Biochemist: The target is a ryanodine receptor Ryr domain-containing protein from Maricaulaceae.

Target sequence: MRGQKIWRRSKLTEPGIDQNRLLLIAHVCHEAMRAYRAALGEDELPPWDEAEPWQVESTLAAVRFRMAHPDAPPGVQHEQWMEEKRASGWRHGAVRDNARKMHPMMMPFNDLPDTEKRKDVLIQKVVDAFLEDV

Starting nanobody: QVQLVESGGGLVQAGGSLRLSCAASGRTFEILRMGWFRQAPGKERDIVAAIYVIDDFKYYADSVKGRFTISRDNAKNTVYLQMNSLKPEDTAVYYCNAKTLLDSILRLRSSWGQGTQVTVSS

Predicted structure:
């Protein structure tokens, strides 16, 4: 019975996960996204050292998600984000409206514009580069 | 490290069913994801299905959705692939794979079983 409880828990949920390494990955992800958005002519993200706490936590959540789902296809995190938003009463709207809970990206991943799909893939590729097979 | 032992392959008629098993032993605490891959002659090894330990999220390749079911039995450290409505194109060597976290969140390793042959005759 010893291995039963061990297999139910992931090492990712244990104390002692290297939080500095996690923050490093999140920092690189943030700056990669910042550079990509700039290349697209979109609104510039602040530098990592000036990012709002919610931006930092959002990036960390994305990094942790990818680490927990190695080799998952692109779009898994987007689909889970949509389920969370839908459960909170959000729906699709052509223009973002937080008061009415409408978001233009509330659509299946494969229906997103290519530039938006690539943002998801960018994060995955950066995280994967740190998760080198030993 | 993690060791994987597969079983349940064989010869079956089209439309039939098989259940593959993969028993994991060793440092199973480090497993993030168990999965099944397959390789047909002359083709690359492709993912078939995966189950993620942290949230039980399950992934299926489009070619097997609705026909194959991945599940796990934590008491036995075993993952199963129930394969129903089998087709000749499902013929392949099926491999169990564990993706593990070696010493921190940041280094991963794949461990592979030896493979089990599944042959679907028309």
């Amino acid at each position: 019975m010893r291995g039963q409880k061990i297999w139910r828990r992931s090492k990712l949920t244990e104390p002692g996960i290297d939080q500095n390494r996690l923050l490093l990955i999140a920092h690189v992800c943030h700056e990669a996204m910042r550079a990509y958005r700039a290349a697209l002519g979109e609104d510039e993200l602040p530098p990592w050292d000036e990012a709002e706490p919610w931006q930092v936590e959002s990036t960390l959540a994305a990094v942790r998600f990818r680490m927990a789902h190695p080799d998952a296809p692109p779009g898994v995190q987007h689909e889970q984000w949509m389920e969370e938003k839908r459960a909170s009463g959000w729906r699709h709207g052509a223009v973002r409206d937080n008061a009415r809970k409408m978001h233009p990206m509330m659509m299946p991943f494969n229906d997103l514009p290519d530039t938006e799909k690539r943002k998801d893939v960018l994060i995955q590729k950066v995280v994967d580069a740190f998760l080198e097979d030993v | 490290q993690v060791q994987l032992v597969e079983s349940g392959g064989g010869l079956v008629q089209a439309g039939g069913s098989l259940r593959l098993s993969c028993a994991a032993s060793g440092r199973t605490f480090e497993i993030l994801r168990m999965g099944w891959f397959r390789q047909a002659p002359g083709k690359e090894r492709d993912i078939v299905a995966a189950i993620y330990v942290i949230d039980d999220f399950k992934y299926y390749a489009d070619s097997v959705k609705g026909r194959f079911t991945i599940s796990r039995d934590n008491a036995k450290n075993t993952v199963y692939l129930q394969m129903n409505s089998l087709k000749p194109e499902d013929t392949a060597v099926y491999y169990c794979n564990a993706k593990t976290l070696l010493d921190s969140i940041l280094r991963l390793r794949s461990s592979w079983g030896q493979g089990t042959q599944v042959t679907v005759s028309s």

Structural biologist: Every structure and change in binding here is a computer prediction, not a measurement.

Biochemist: Numbering sequentially along each chain, the first step is F57R in CDR2, where Phe57 rests against the target's His69 and Val76. Does it help, hurt or do nothing?

Structural biologist: It hurts badly in the prediction, leaving no reliable binding pose. In this sequence, a flexible cation may be a poor substitute for the ring's nonpolar contact. We keep the starting design.

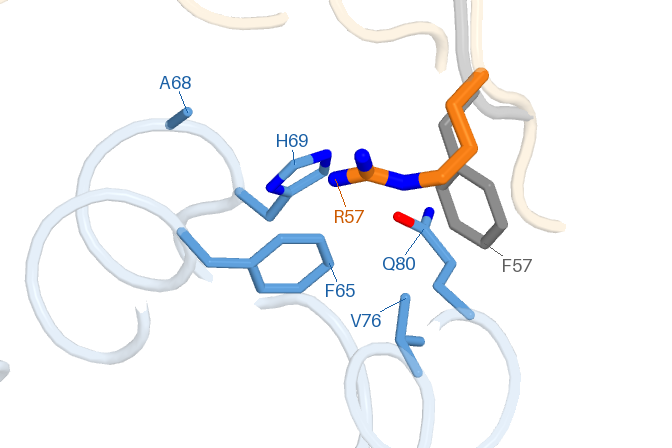
F57R laid onto the parent's pose near His69 and Val76, with the old side chain gray, the new one orange and target residues blue. These views use one predicted model apiece and draw its polar contacts as dashes; the text counts only contacts that most of the models share.

Biochemist: CDR1's Leu32 touches the target's Leu12 and Pro70, while CDR3's Ser104 has no consistent partner. With L32G and S104T, is the complex more or less stable?

Structural biologist: Far less stable, as modelled, with no convincing pose. Glycine removes a hydrophobic contact and may loosen the loop, but the two mutations can't be separated. Both are dropped.

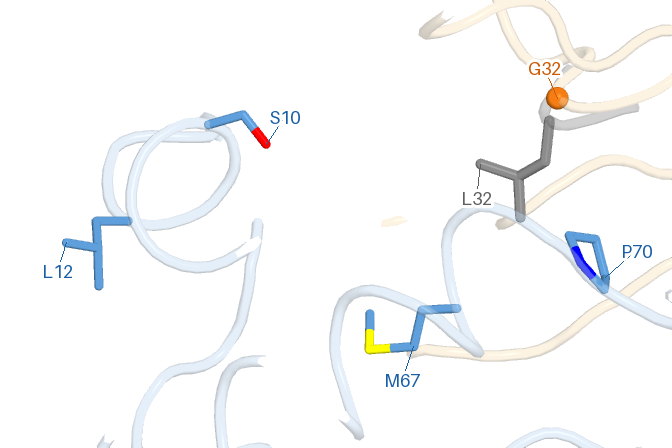
L32G near the target's Leu12 and Pro70.

Biochemist: Leu102 in CDR3 hydrogen-bonds through its backbone to the target's Lys11. Does L102D weaken the hold?

Structural biologist: Yes, the predicted hold is much weaker, and the placement becomes uncertain. Aspartate could make the same backbone bond, so I suspect its charge or its effect on loop shape. Leucine stays.

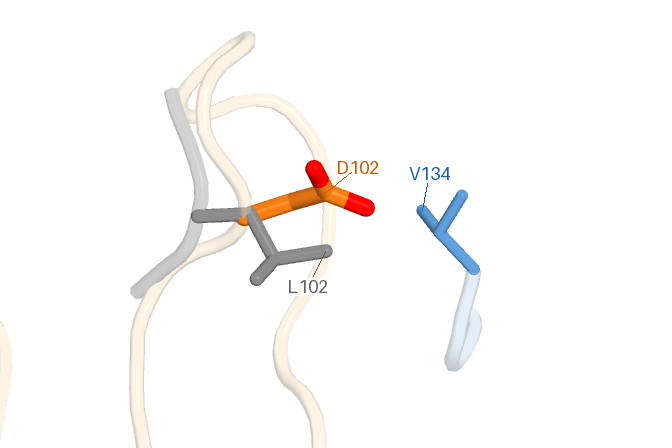
L102D laid onto the parent's pose beside the target's Val134.

Biochemist: Next come L102I and, in CDR2, I54L, where Ile54 contacts the target's Ala68. Would they raise or lower binding?

Structural biologist: Neither; predicted binding is about level. Leu54 keeps Ala68 and adds the target's Arg8 and Arg9, while Ile102 only grazes Lys11 and Val134. These conservative swaps may be harmless or may offset each other. The parent sequence stands.

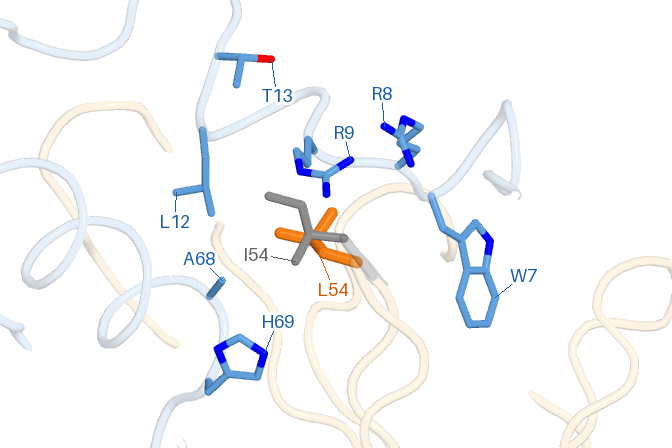
I54L near the target's Arg8, Arg9 and Ala68.

Biochemist: CDR2's Asp55 lies against the target's His69 and hydrogen-bonds to it. True or false: D55N outperforms the parent sequence.

Structural biologist: False, it is predicted to do far worse, with no dependable pose. Asparagine is nearly the same size, which suggests that the negative charge or the pair of acceptor oxygens matters beside the histidine. We keep aspartate.

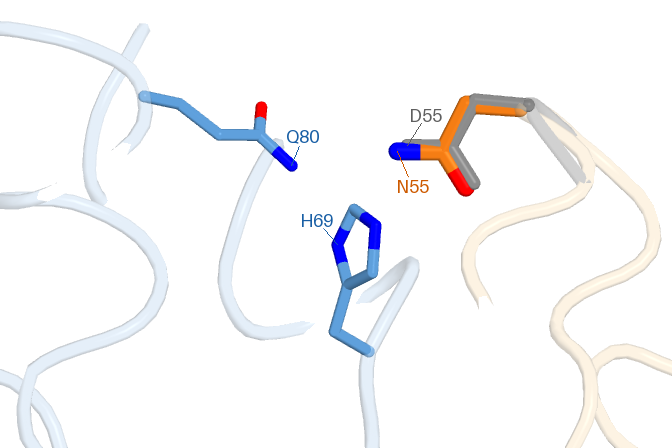
D55N laid onto the parent's pose near the target's His69 and Gln80.

Biochemist: Back to Ile54, against the target's Ala68. How do you rate I54W?

Structural biologist: It hurts greatly in the model, and no clear docking emerges. The indole is probably too bulky for a site that accommodates leucine, so it is discarded.

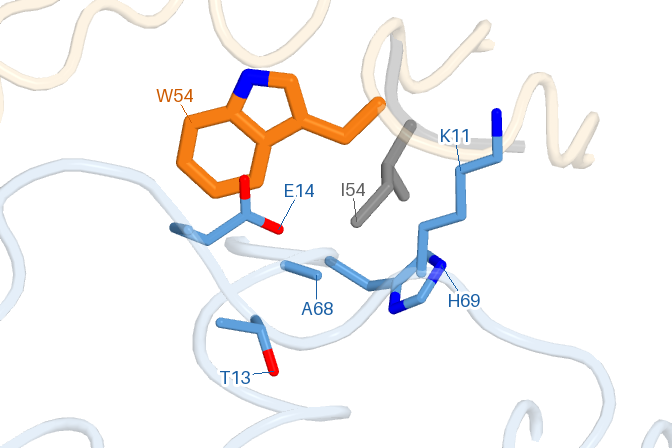
I54W near the target's Ala68 and His69.

Biochemist: Asp103 in CDR3 just brushes the target's Lys11. Would D103R make the complex more or less stable?

Structural biologist: More stable, by prediction, and it joins the parent sequence. Arg103 hydrogen-bonds to the target's Lys11 backbone, forms a salt bridge with Glu14 and lies against Ile17. Its reach and positive charge plausibly suit that spot. The pose also shifts: the binder's Glu30 loses its salt bridge to Lys11, while Phe57 reaches the target's Gln80 and Leu108 gains a backbone bond to the target's Leu131.

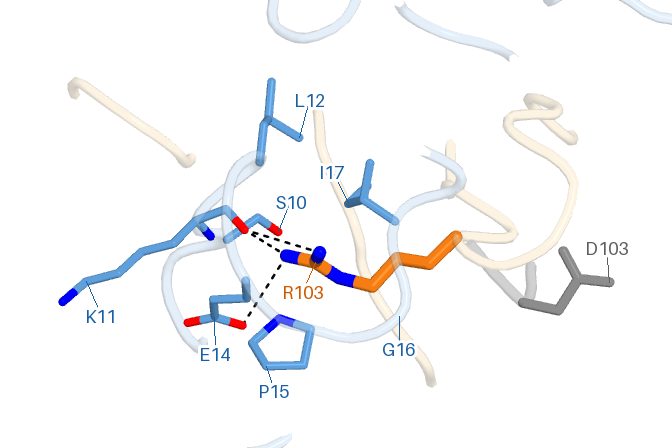
D103R near the target's Lys11, Glu14 and Ile17, with the old binder laid onto the new pose.

Biochemist: Does R103F, replacing that arginine against the target's Lys11, Glu14 and Ile17, reduce the hold?

Structural biologist: Yes, the computed hold drops sharply, and no pose is trustworthy. Phenylalanine offers nonpolar surface, but its rigid ring can form neither the hydrogen bond nor the salt bridge, which may explain the loss. Arginine stays.

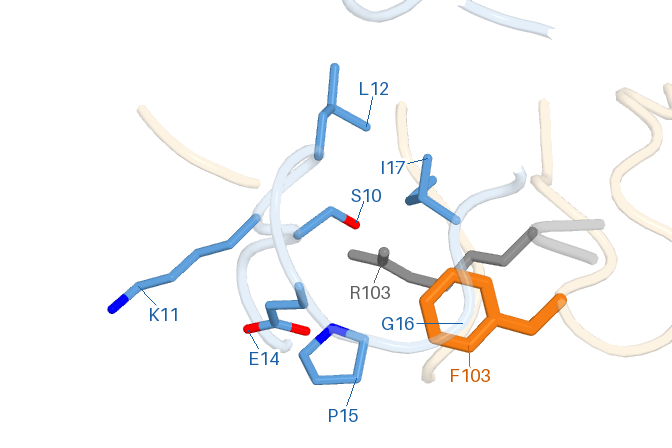
R103F laid onto the parent's pose near the target's Lys11, Glu14 and Ile17.

Biochemist: The binder's Leu32 now touches just the target's Pro70. Should L32W raise or lower binding?

Structural biologist: Neither, most likely; the prediction hardly moves. Trp32 covers the target's Met67, Ala68 and Pro70 and hydrogen-bonds to the Met67 backbone, but the binder's Tyr52 loses its bond to the Ala72 backbone. The gain and loss may cancel, and we keep leucine.

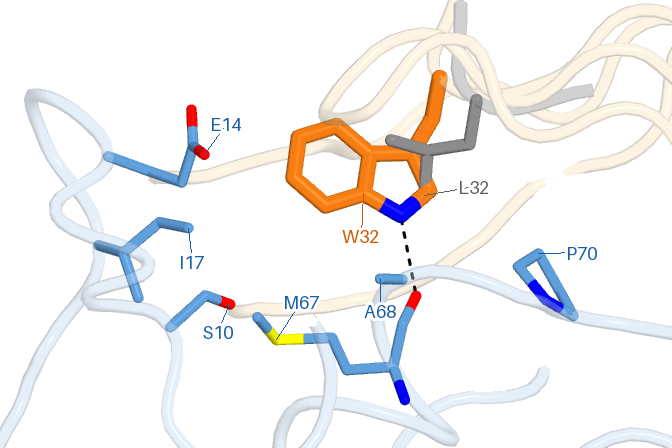
L32W near the target's Met67, Ala68 and Pro70.

Biochemist: CDR1's Arg33 makes a salt bridge with the target's Asp71. True or false: R33G beats the parent sequence.

Structural biologist: False, it falls far behind in the prediction and has no credible pose. Glycine gives up the charge pair and adds backbone flexibility, and either could be costly. Arg33 remains.

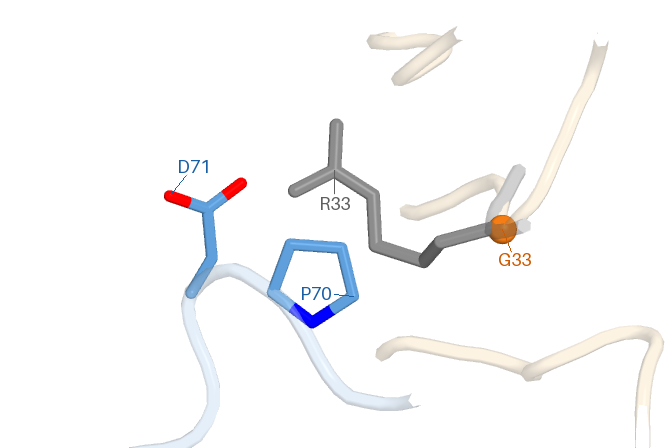
R33G near the target's Pro70 and Asp71.

Biochemist: Now I54E with R107K. Ile54 touches the target's Ala68 and makes a backbone bond to Arg9. CDR3's Arg107 contacts the target's Leu131, bonds to the Glu132 backbone and sits near the like-charged Arg21. Helpful, harmful or neutral?

Structural biologist: Helpful, the model says, and both are carried forward. Glu54 keeps Ala68 and hydrogen-bonds to the target's Ser10. Lys107 bonds to the target's Phe130 backbone, forms a salt bridge with Glu132 and touches Val134. Better polar pairing may be the reason, but neither mutation can be credited alone.

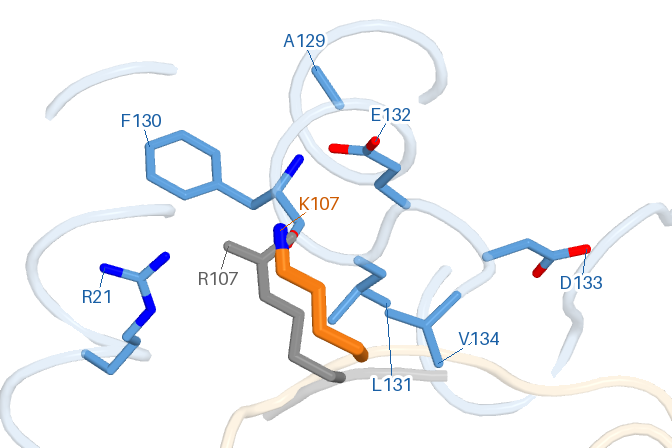
R107K near the target's Arg21, Phe130, Glu132 and Val134.

Biochemist: Lys99 in CDR3 rests on the target's Pro70 and forms salt bridges with Asp71 and Asp133. Is the complex more or less stable with K99Y?

Structural biologist: Much less stable, as computed, with no well-defined pose. Tyrosine might cover a proline, but it cannot balance those acidic neighbours, so the charge probably matters. We retain lysine.

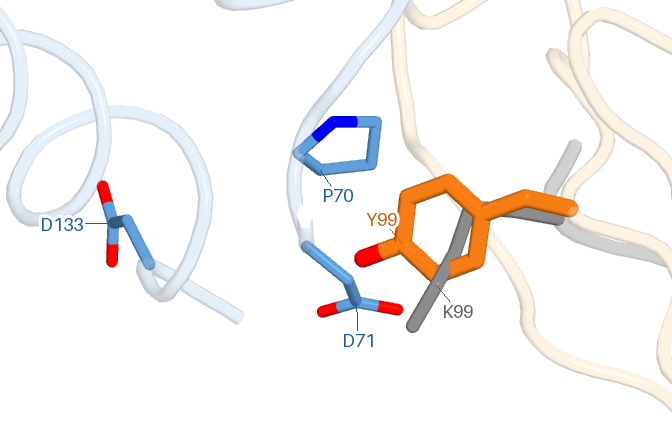
K99Y near the target's Pro70, Asp71 and Asp133.

Biochemist: At this point Leu102 grazes the target's Val134, and Arg103 lies against its Ile17. Do L102F and R103H together weaken the hold?

Structural biologist: Yes, the predicted weakening is large, so both are dropped. Phe102 finds no lasting partner, and His103 touches the target's Lys11 and Ile17. Farther off, the binder's Lys99 and Lys107 lose their salt bridges to Asp133 and Glu132, respectively. The rings may distort CDR3, though I can't say which is responsible.

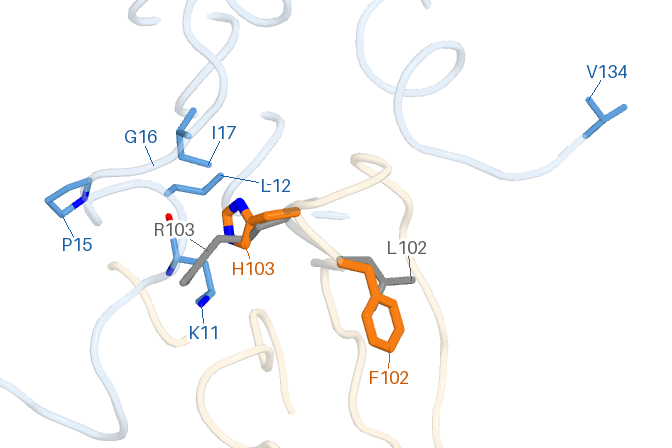
R103H and L102F near the target's Lys11, Ile17 and Val134.

Biochemist: CDR3's Arg109 makes only glancing contact with the target's Asp133 and Val134. Would R109P raise or lower binding?

Structural biologist: Lower it, by prediction, so arginine stays. Pro109 still brushes Asp133, but contacts shift elsewhere. The binder's Glu54 gains a salt bridge to the target's Lys11, while Lys99 loses its bridge to Asp71 and Leu32 leaves Pro70. Proline's constrained backbone may reposition the loop.

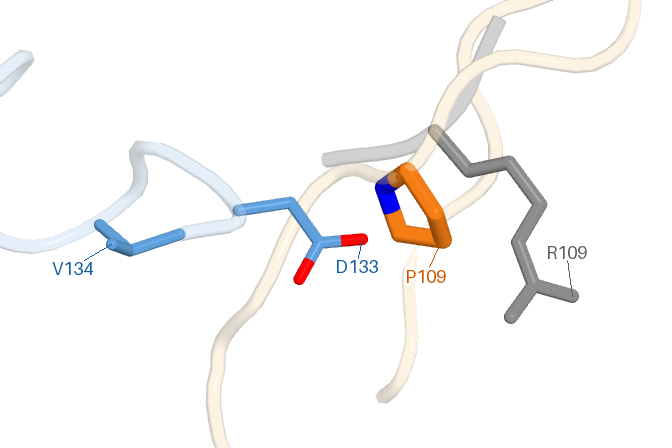
R109P near the target's Asp133 and Val134.

Biochemist: Take M34V with F57R. CDR1's Met34 has no regular target contact, and Phe57 touches the target's His69, Val76 and Gln80. True or false: this pair outperforms the parent sequence.

Structural biologist: False, they roughly tie in the prediction, and neither is kept. Val34 touches the target's Trp7. Arg57 retains Val76, hydrogen-bonds to Gln80 and forms a salt bridge with Glu83. Those polar partners may compensate for the ring, unlike in the first step, but either M34V or the intervening mutations could account for the difference.

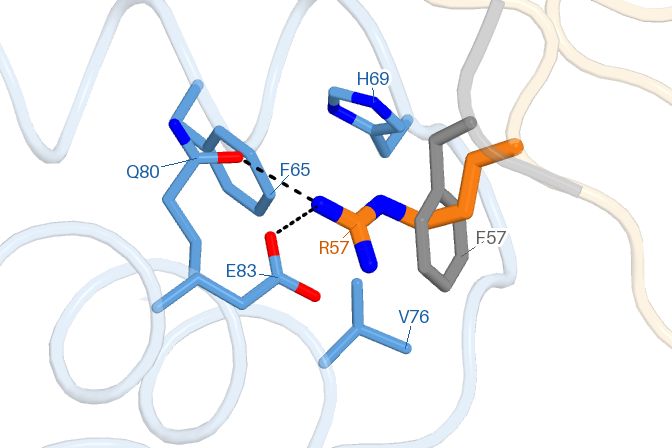
F57R near the target's Val76, Gln80 and Glu83.

Biochemist: CDR2's Tyr52 lies across the target's His69, Pro70 and Ala72, hydrogen-bonding to the backbone of the latter two. What's your rating for Y52E?

Structural biologist: It hurts severely in the model, which finds no secure pose. Glutamate lacks the ring and the hydroxyl donor, and it probably brings unwelcome charge near the target's Asp71. Tyrosine is retained.

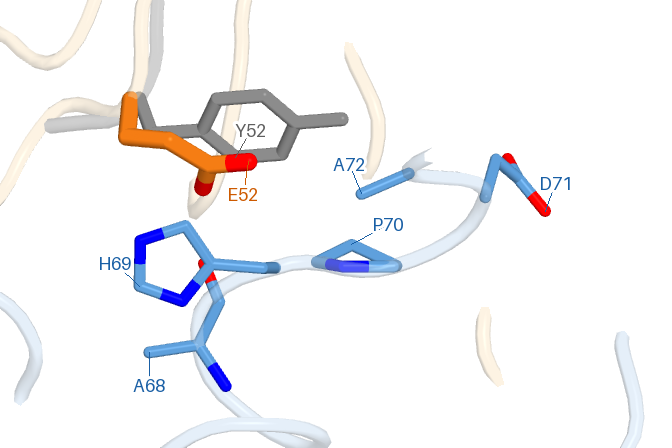
Y52E laid onto the parent's pose near the target's His69, Pro70, Asp71 and Ala72.

Biochemist: Leu108 in CDR3 contacts the target's Pro70, Leu131 and Asp133, with backbone-to-backbone bonds to Leu131 and Val134. Does L108W give a more or less stable complex?

Structural biologist: A far more stable one is predicted, and it becomes the parent sequence. Trp108 spans the target's Met67, Pro70, Asp128, Leu131 and Glu132, keeps the Leu131 backbone bond and adds a hydrogen bond to the Met67 backbone. The indole seems to fill a largely hydrophobic patch while supplying a donor. The binder's Leu106 also reaches the target's Leu22, although Lys99 loses its bridge to Asp133.

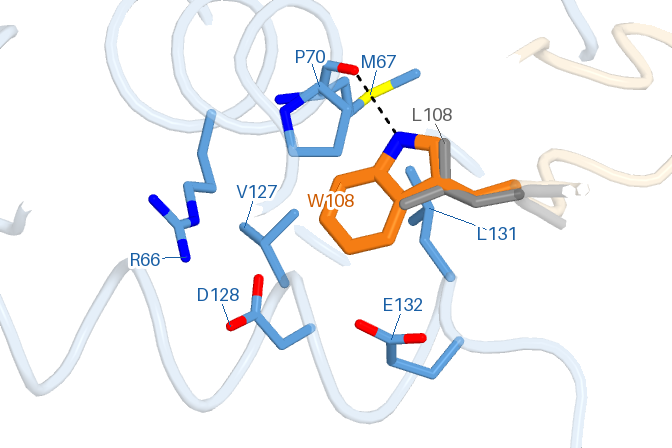
L108W near the target's Met67, Pro70, Asp128 and Leu131.

Biochemist: Does W108I, replacing the ring that covers the target's Met67, Pro70 and Leu131, reduce the hold?

Structural biologist: Yes, the predicted hold is reduced, so tryptophan stays. Ile108 still touches all three, but loses the target's Asp128 and Glu132 and the hydrogen bond to Met67. Like leucine, it is hydrophobic but probably lacks the needed breadth and side-chain donor.

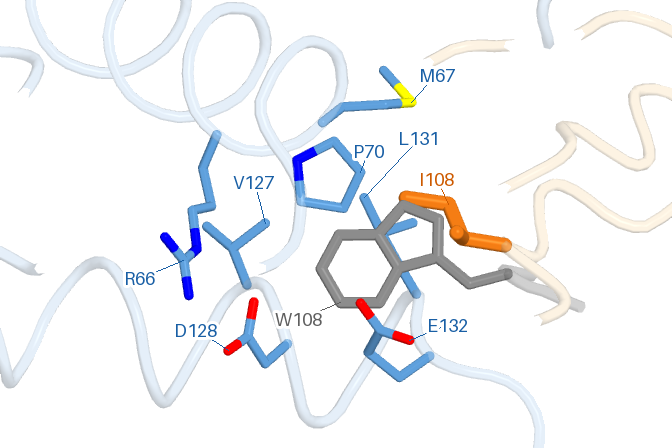
W108I near the target's Met67, Pro70, Asp128 and Leu131.

Biochemist: Which design is best overall?

Structural biologist: The one carrying I54E, D103R, R107K and L108W. It is predicted to bind far better than the start, with a confidently modelled interface.

Best sequence: QVQLVESGGGLVQAGGSLRLSCAASGRTFEILRMGWFRQAPGKERDIVAAIYVEDDFKYYADSVKGRFTISRDNAKNTVYLQMNSLKPEDTAVYYCNAKTLLRSILKWRSSWGQGTQVTVSS

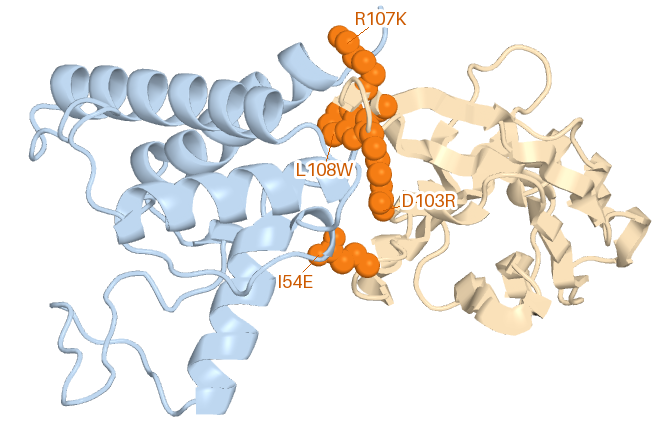
The whole final complex, with the target pale blue, the binder pale orange and side chains that differ from the start as orange spheres.

Biochemist: So what does this target want from a binder?

Structural biologist: The predictions favor a grip centred on the target's loop from His69 to Pro73. On the binder, that means an aromatic hydrogen-bond donor at Tyr52, a carboxylate at Asp55 facing His69, and positive charges at Arg33 and Lys99 facing Asp71. Leu32, Phe57 and Tyr59 add nonpolar contact around them.

In CDR3, they favor tryptophan at 108, covering the target's Met67, Pro70 and Leu131 and bonding to its backbone. Leu106 extends the packing toward the target's Ile17 and Leu22. Arginine is preferred at 103, though it ends up against the target's Gly16 and Ile17 without its initial salt bridge. Glu54 and Lys107 supply hydrogen bonds, but are supported only as a pair.

The predictions argue against removing the charges at binder positions 33, 55 and 99, and against an acid at 52 or 102, tryptophan at 54, phenylalanine at 103 or proline at 109. Extra bulk needs the right site: tryptophan brings a large predicted gain at 108, little change at 32 and a large loss at 54.